# Tuning a nanobody against a mycobacterial DUF402 protein

The target is a DUF402 domain-containing protein from an unclassified Mycobacterium.

Target sequence: MEPWGLYMARPTPGRAQFHYLESWLLPSLNLRASVFHFNPGFEREQDFYLDIGSYTPGPHRWTAEDHYLDLVVRSGIGAELCDVDELLTAVRHNLITPEVGERAVQTAVSTVDGLARHGYDLHRWLAGNGMVLTWQT

Starting nanobody, numbered sequentially along the chain: QVQLVESGGGLVQPRGSLRLSCAASGFTFRILVMSWYRQAPGKEREMVSTIMLAYNTTNYSDSVKGRFTISRDNAKNTVYLHMNSLKPEDTAVYYCNAFTYEGDPWGQGTQVTVSS

Predicted complex (target, then binder):
Amino acid sequence: MEPWGLYMARPTPGRAQFHYLESWLLPSLNLRASVFHFNPGFEREQDFYLDIGSYTPGPHRWTAEDHYLDLVVRSGIGAELCDVDELLTAVRHNLITPEVGERAVQTAVSTVDGLARHGYDLHRWLAGNGMVLTWQT
Amino acid sequence: QVQLVESGGGLVQPRGSLRLSCAASGFTFRILVMSWYRQAPGKEREMVSTIMLAYNTTNYSDSVKGRFTISRDNAKNTVYLHMNSLKPEDTAVYYCNAFTYEGDPWGQGTQVTVSS
Repeated sequence: MEPWGLYMARPTPGRAQFHYLESWLLPSLNLRASVFHFNPGFEREQDFYLDIGSYTPGPHRWTAEDHYLDLVVRSGIGAELCDVDELLTAVRHNLITPEVGERAVQTAVSTVDGLARHGYDLHRWLAGNGMVLTWQT
Repeated sequence: QVQLVESGGGLVQPRGSLRLSCAASGFTFRILVMSWYRQAPGKEREMVSTIMLAYNTTNYSDSVKGRFTISRDNAKNTVYLHMNSLKPEDTAVYYCNAFTYEGDPWGQGTQVTVSS
């Protein structure tokens, strides 16, 4: 665990598409960055999966709240914003407040801007903020 | 608490169709993958169909490919299994499974019986 984030990983035996999932919780950015370790034949053009949410450090556990938006990052190529319809549905059904929904959109925009300024290189962008992500290889 | 509730099972004649539903509730995190499994009497539980929700990409076991379709309803946090051209071999309890960052909850199952 780092002062700026929490590393998490879990094996996923028996899943068709992937066998291992790694994540970094990044509270100051309202992001969870994940790497899916896809099984042969299920590889995707995706280097990182970013969830937008609220992540609160705690002494024994972290708490998390999903804000529905996500980004699929292809290093050096781009980032695709996903699930805007799910966010709008969640606000309509009072699963999150309109204010939380607005912040989720602002986070998505800030994240894409940060990635774009660094050639869609997630590690370069985050290292510029003092966050050096490491992954099991 | 994460809850998955299956519905839509029943008795059907060969070559018939059914639609199973799985409604998810109680999530504080996004569901990453939704899956249908089945277990016939005396057999191990097997994967039938799965969907990665971020991409809407689907996968099917060879035994159901071309006959079954998995789909989702964004408005209701619900996935469906559309089963066509049903065979007696499809008789089983069908289970919904979700993959989340926090765990892999299962539903209680719904019985599908294809009469011979």

All structures here are computed, so read every effect on binding as a prediction, not a measurement.

## CDR1 and the target's acidic patch

The first mutant is R30N/D104K. The binder's Arg30, in CDR1, forms salt bridges with target Asp66, Asp70 and Asp83 and hydrogen-bonds to the backbone of Tyr68. Its Asp104, in CDR3, pairs with target Arg10 and Arg15. Put simply, R30N/D104K is predicted to make this binder stick far less tightly. No reliable bound structure emerges. Asparagine cannot balance the acidic patch and lysine probably repels the arginines, though the two effects cannot be separated.

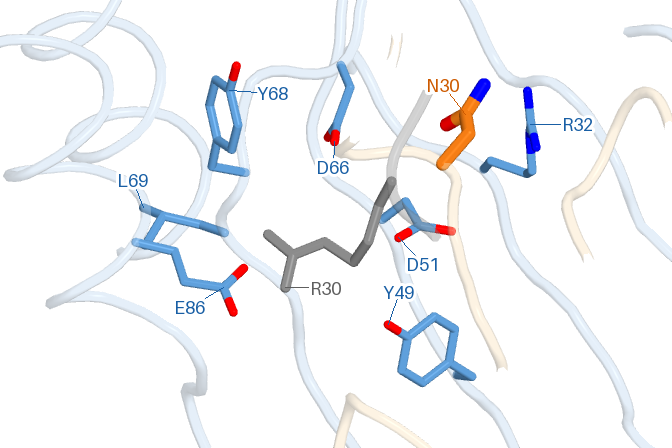
R30N near target Asp66, Tyr68 and Glu86, with the old side chain in gray, the new one in orange and target residues in blue. In every panel, a dashed line is a polar contact in that particular model; the text follows the consensus of the predictions, so the two can differ.

T28I/R30Y changes the same arginine along with binder Thr28, which only grazes target Ala64, Glu65 and Asp66. In this binder, the pair sharply reduces predicted binding. The model again fails to place the nanobody with confidence. Losing Arg30's charge is the likelier cause, since Thr28 makes so little contact.

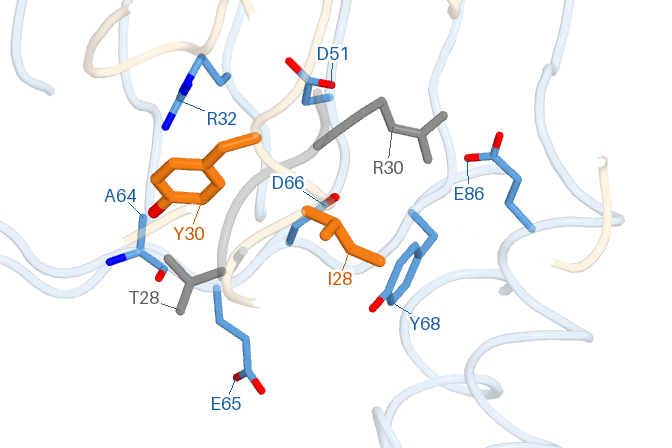
R30Y and T28I near target Ala64, Glu65, Asp66 and Tyr68.

## The tyrosines of CDR2 and CDR3

Y55E/Y101P replaces two binder rings. Tyr55 lies against target Arg44, Gln46 and Val72 and hydrogen-bonds to Gln46. Tyr101 rests on target Leu21, Arg32 and Asp51, with hydrogen bonds to Ser34 and Asp51. The combination appears highly detrimental to predicted binding, and its position on the target becomes uncertain. Glutamate may suit the partly nonpolar site poorly, or proline may distort CDR3.

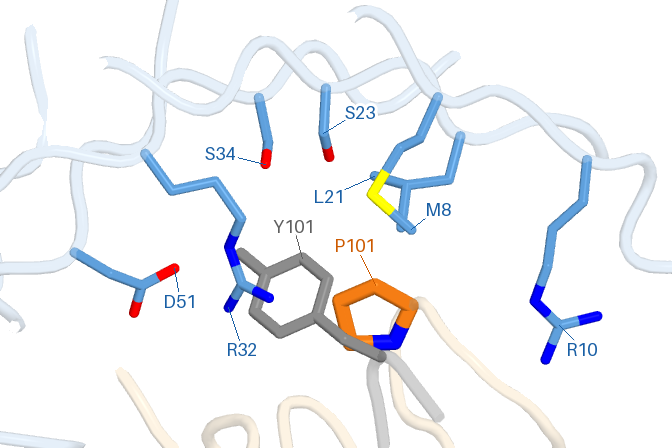
Y101P near target Leu21, Arg32, Ser34 and Asp51.

Y101A/G103D removes the same CDR3 ring and replaces binder Gly103, which lightly brushes target Arg10. This binder is expected to stick about as tightly as before, so the starting design remains the current lead. Ala101 hardly reaches the target, while Asp103 makes a backbone hydrogen bond to Arg10. Either Tyr101 matters less than its contacts suggest, or Asp103 and small packing gains elsewhere compensate.

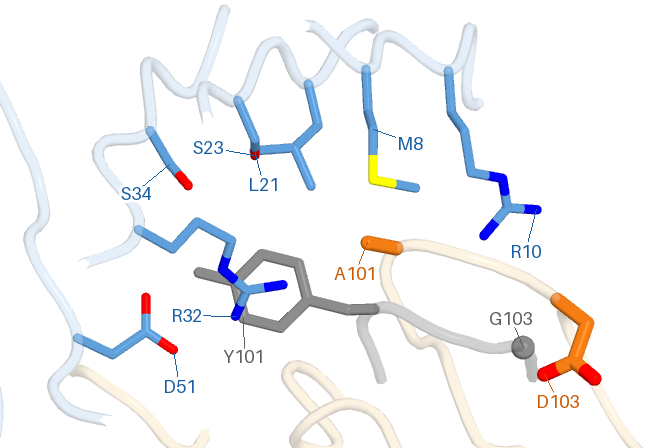
Y101A and G103D near target Arg10, Leu21, Arg32 and Asp51.

## CDR2 and the target's phenylalanines

M52F alters a CDR2 methionine that nestles against target Gln17, Phe18, Phe36 and Phe38. In this binder, M52F boosts predicted binding, and the mutant becomes the current lead. Phe52 keeps all three phenylalanine partners and reaches target Arg44. Binder Ser35 also gains a hydrogen bond to target Gln17, and binder Met47 settles against target Ala16 and Phe42. A broad, rigid ring probably fits this aromatic surface better than a flexible chain does.

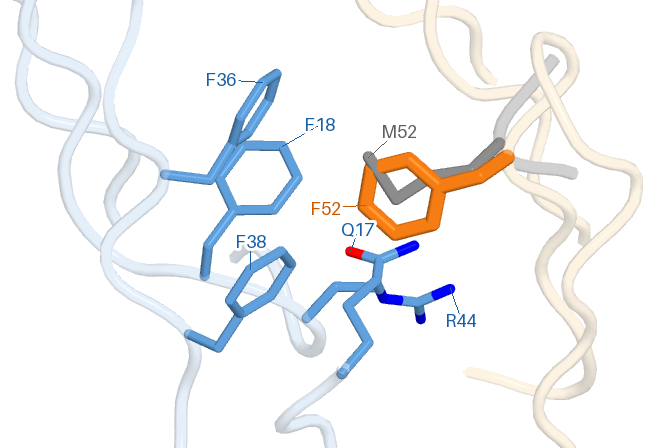
M52F near target Gln17, Phe18, Phe36, Phe38 and Arg44.

V33L/Y55P changes binder Val33, which touches target Phe18, and Tyr55, which lies on target Arg44, Gln46 and Val72. The pair appears beneficial to predicted binding and joins M52F in the current lead. Leu33 still meets Phe18. Pro55 gives up Gln46, keeps Arg44 and Val72, and adds Cys82, while binder Thr57 leaves Arg44. Proline may steady the CDR2 turn and leucine may fill its space better, but neither can be credited alone.

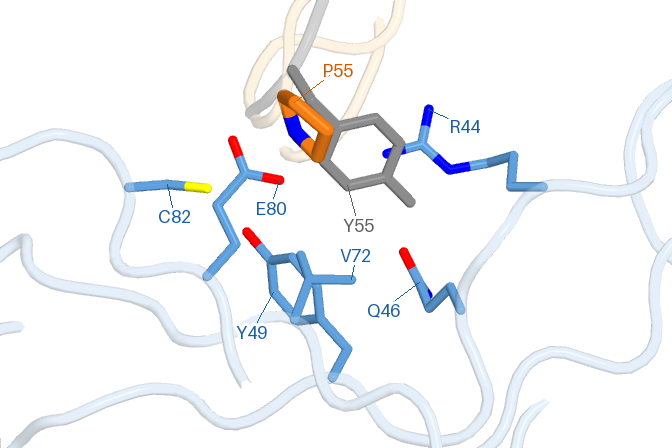
Y55P near target Arg44, Gln46, Val72 and Cys82.

## The center and rim of the interface

L33Q/F99L replaces binder Leu33, beside target Phe18, and binder Phe99, which spreads across target Arg10, Thr12, Arg15, Phe18, Leu21 and Phe36. Put simply, the modeled binder sticks less tightly. Gln33 trades its Phe18 contact for hydrogen bonds to target Arg15 and Gln17, and Leu99 retains only Arg15, Phe18 and Phe36. The new polar contacts apparently do not repay the lost packing.

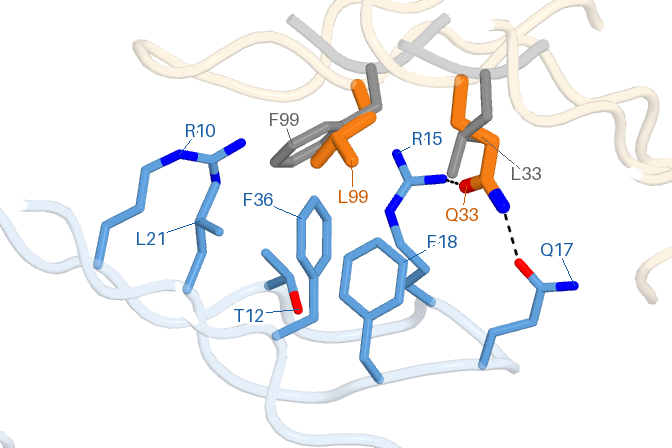
F99L and L33Q near target Arg10, Arg15, Gln17, Phe18 and Phe36.

A54D changes a CDR2 alanine whose backbone, in the current lead, hydrogen-bonds to target Arg44. In this binder, A54D reduces computed binding. Asp54 finds no lasting partner, and binder Phe52 loses target Phe38. A nearby arginine does not guarantee a salt bridge: here the larger, charged side chain may unsettle the loop instead.

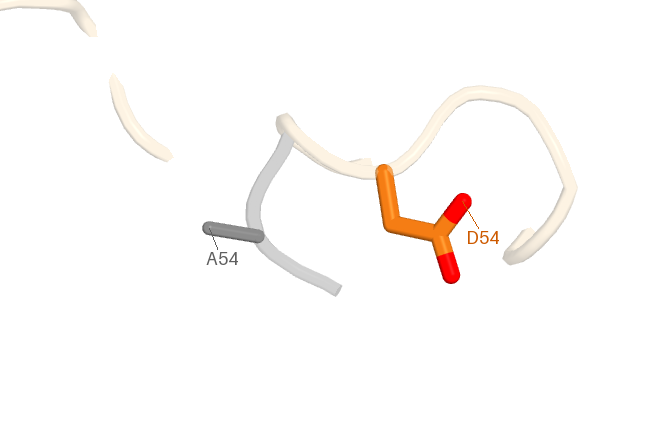
Close-up of A54D, with no target residue near enough to be drawn.

F99L now comes alone, replacing the CDR3 ring that spans the target from Arg10 to Phe36 while leaving Leu33 in place. It appears detrimental to predicted binding. Leu99 again misses target Arg10, Thr12 and Leu21, so this substitution could account for the decline of L33Q/F99L. Leucine is hydrophobic but seems too small, and it has no flat ring to lay against the arginines.

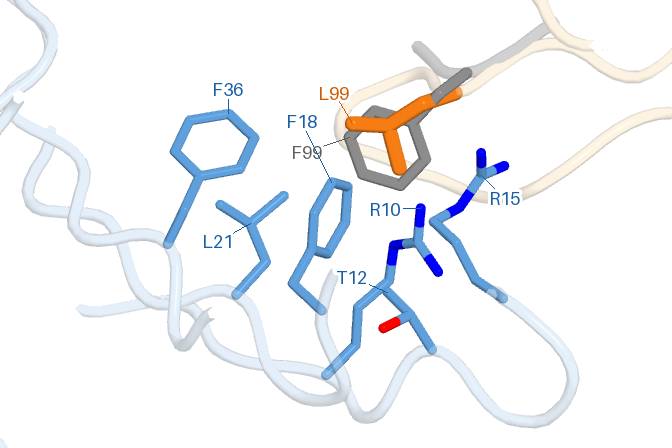
F99L near target Arg10, Thr12, Arg15, Phe18, Leu21 and Phe36.

L33V/D104S restores the binder's original valine beside target Phe18 and removes the aspartate that bridges target Arg10 and Arg15. The mutant is predicted to stick far less tightly, and no dependable complex is found. Earlier designs docked with Val33, so the missing negative charge is the stronger suspect.

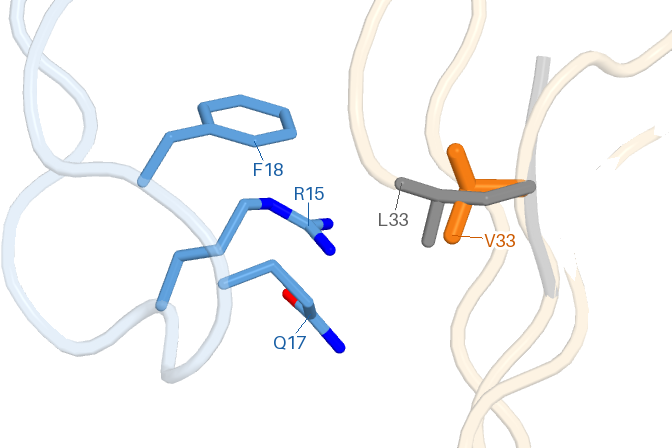
L33V near target Arg15, Gln17 and Phe18.

G103P stiffens CDR3 at the glycine that skims target Arg10. In this binder, G103P leaves predicted binding essentially unaltered, and it is not carried forward. Pro103 has no steady target contact, and gains and losses elsewhere seem to cancel. This position probably lies outside the working surface.

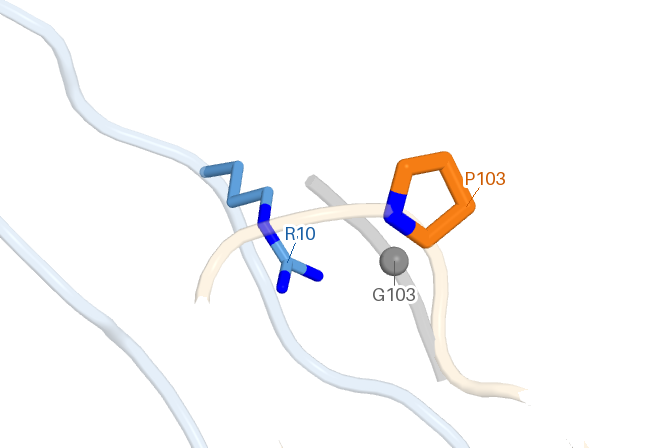
G103P near target Arg10.

## The binder's phenylalanines and the target's basic patch

F99D puts an acid in place of the binder ring that touches target Arg10 and Arg15 as well as Phe18, Leu21 and Phe36. It appears severely detrimental to predicted binding, leaving no trustworthy docked structure. Despite the arginines, the site is substantially nonpolar. Aspartate likely sacrifices even the packing that leucine kept, and its charge would be costly to bury.

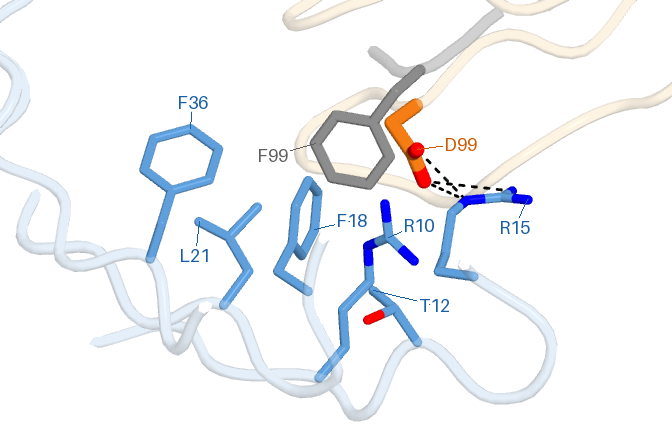
F99D near target Arg10, Arg15, Phe18, Leu21 and Phe36.

F52I replaces the CDR2 ring, which in the current lead sits against target Gln17, Phe38 and Arg44. Put simply, F52I is expected to loosen the binder's hold. Ile52 touches only Arg44. Binder Ser35 loses its hydrogen bond to target Gln17, and binder Tyr37 and Met47 lose target Ala16. The ring may therefore help seat the neighboring contacts too.

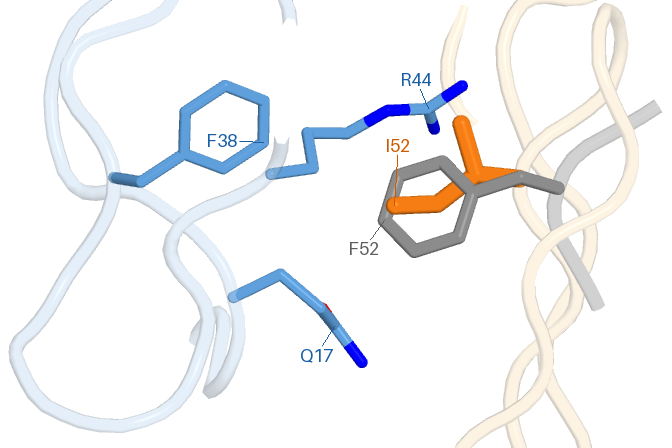
F52I near target Gln17, Phe38 and Arg44.

E102Q/D104Y neutralizes two CDR3 acids: Glu102, in marginal contact with target Arg10, and Asp104, paired with Arg10 and Arg15. In this binder, the pair greatly reduces predicted binding. The model cannot settle on a bound arrangement, plausibly because tyrosine cannot replace Asp104's salt bridges.

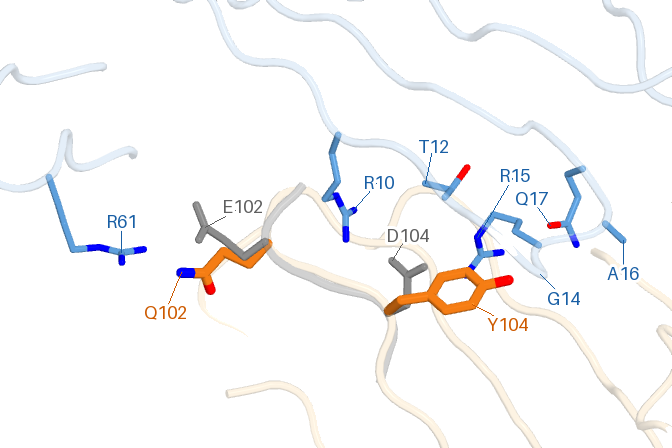
D104Y and E102Q near target Arg10, Thr12 and Arg15.

N97I/D104K changes binder Asn97, which hydrogen-bonds to target Arg15, along with Asp104 and its salt bridges. The combination appears strongly detrimental to predicted binding, and no convincing complex forms. Arg15 would lose both polar partners and face a like charge. Every mutant lacking Asp104 fares very poorly, which points to that residue, although it is never changed alone.

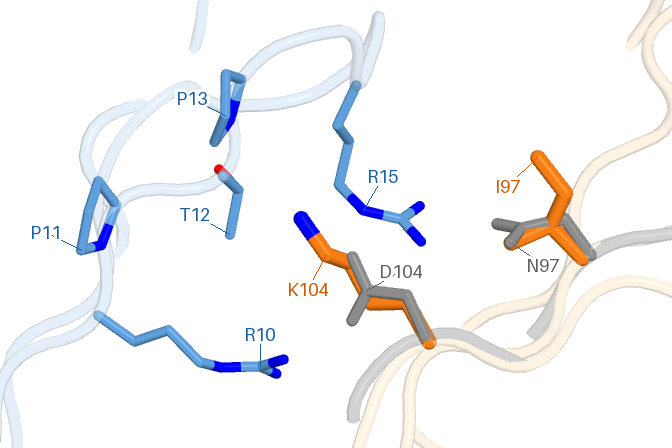
D104K and N97I near target Arg10, Thr12 and Arg15.

F52L puts a different branched side chain in place of the binder ring beside target Gln17, Phe38 and Arg44. The modeled binder sticks far less tightly. Like isoleucine, Leu52 keeps only Arg44, and the hydrogen bonds from binder Ser35 and Tyr37 disappear. Hydrophobicity alone seems insufficient here, but the contacts do not explain why leucine fares worse than isoleucine.

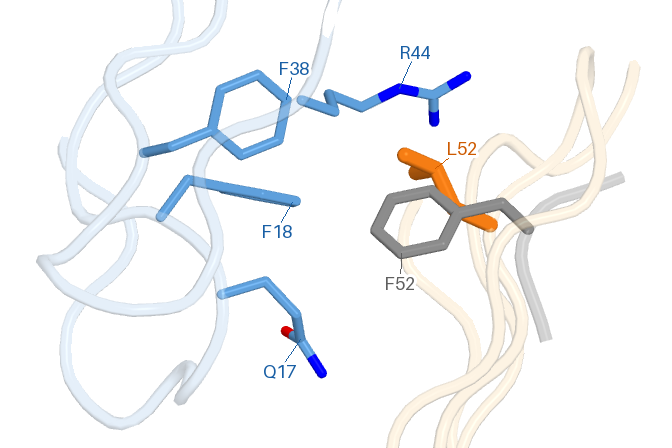
F52L near target Gln17, Phe18, Phe38 and Arg44.

## The edges of CDR1 and CDR3

F29H/E102S replaces binder Phe29, which leans on target Ala64, and Glu102, which just reaches target Arg10. In this binder, the pair boosts predicted binding and enters the current lead. Neither new residue holds a steady target contact. Elsewhere, binder Leu33 gains target Gln17, binder Asn59 hydrogen-bonds to the backbone of target Gly41, and binder Phe99 loses target Thr12. The benefit may come from a small shift in how the nanobody sits, and it cannot be assigned to either substitution.

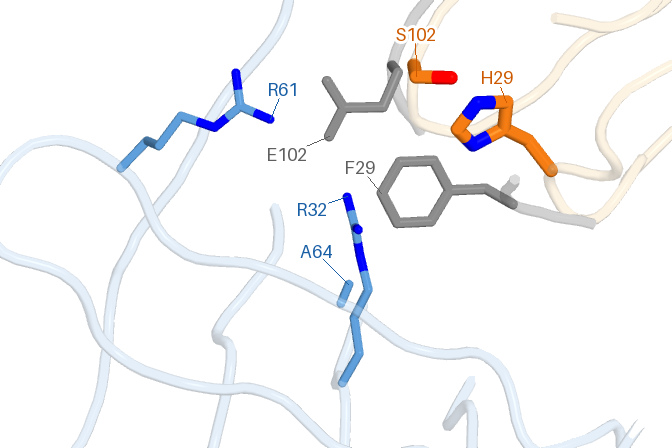
F29H and E102S near target Arg32, Arg61 and Ala64.

## What the target wants

The best design overall carries F29H/V33L/M52F/Y55P/E102S. Its predicted binding is far better than that of the starting nanobody, though the modeled interface is only moderately confident.

Final sequence: QVQLVESGGGLVQPRGSLRLSCAASGFTHRILLMSWYRQAPGKEREMVSTIFLAPNTTNYSDSVKGRFTISRDNAKNTVYLHMNSLKPEDTAVYYCNAFTYSGDPWGQGTQVTVSS

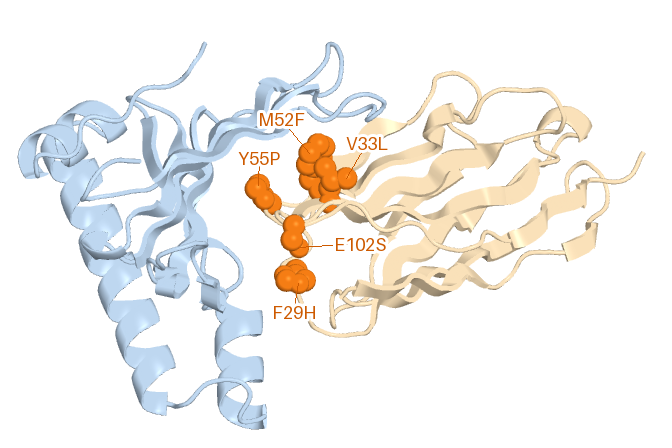
The final complex, with the target in pale blue, the binder in pale orange and the side chains that differ from the start as orange spheres.

The predictions favor aromatic rings at binder positions 52 and 99, where single substitutions give the clearest evidence. Phe52 meets target Gln17, Phe38 and Arg44, while Phe99 covers target Arg10, Arg15, Phe18, Leu21 and Phe36. They also favor complementary charges, judging from paired substitutions: Arg30 against the target's acidic patch around Asp66, Asp70 and Asp83, and Asp104 against its Arg10 and Arg15.

Around these anchors, the models prefer alanine to aspartate at binder position 54, and Leu33 together with Pro55. Positions 29, 102 and 103 have room for change, and even Tyr101 can give way to alanine when Asp103 accompanies it. The changes to avoid, by these predictions, are leucine or isoleucine at 52, leucine or aspartate at 99, Glu55 combined with Pro101, and any loss of the charge at 30 or 104.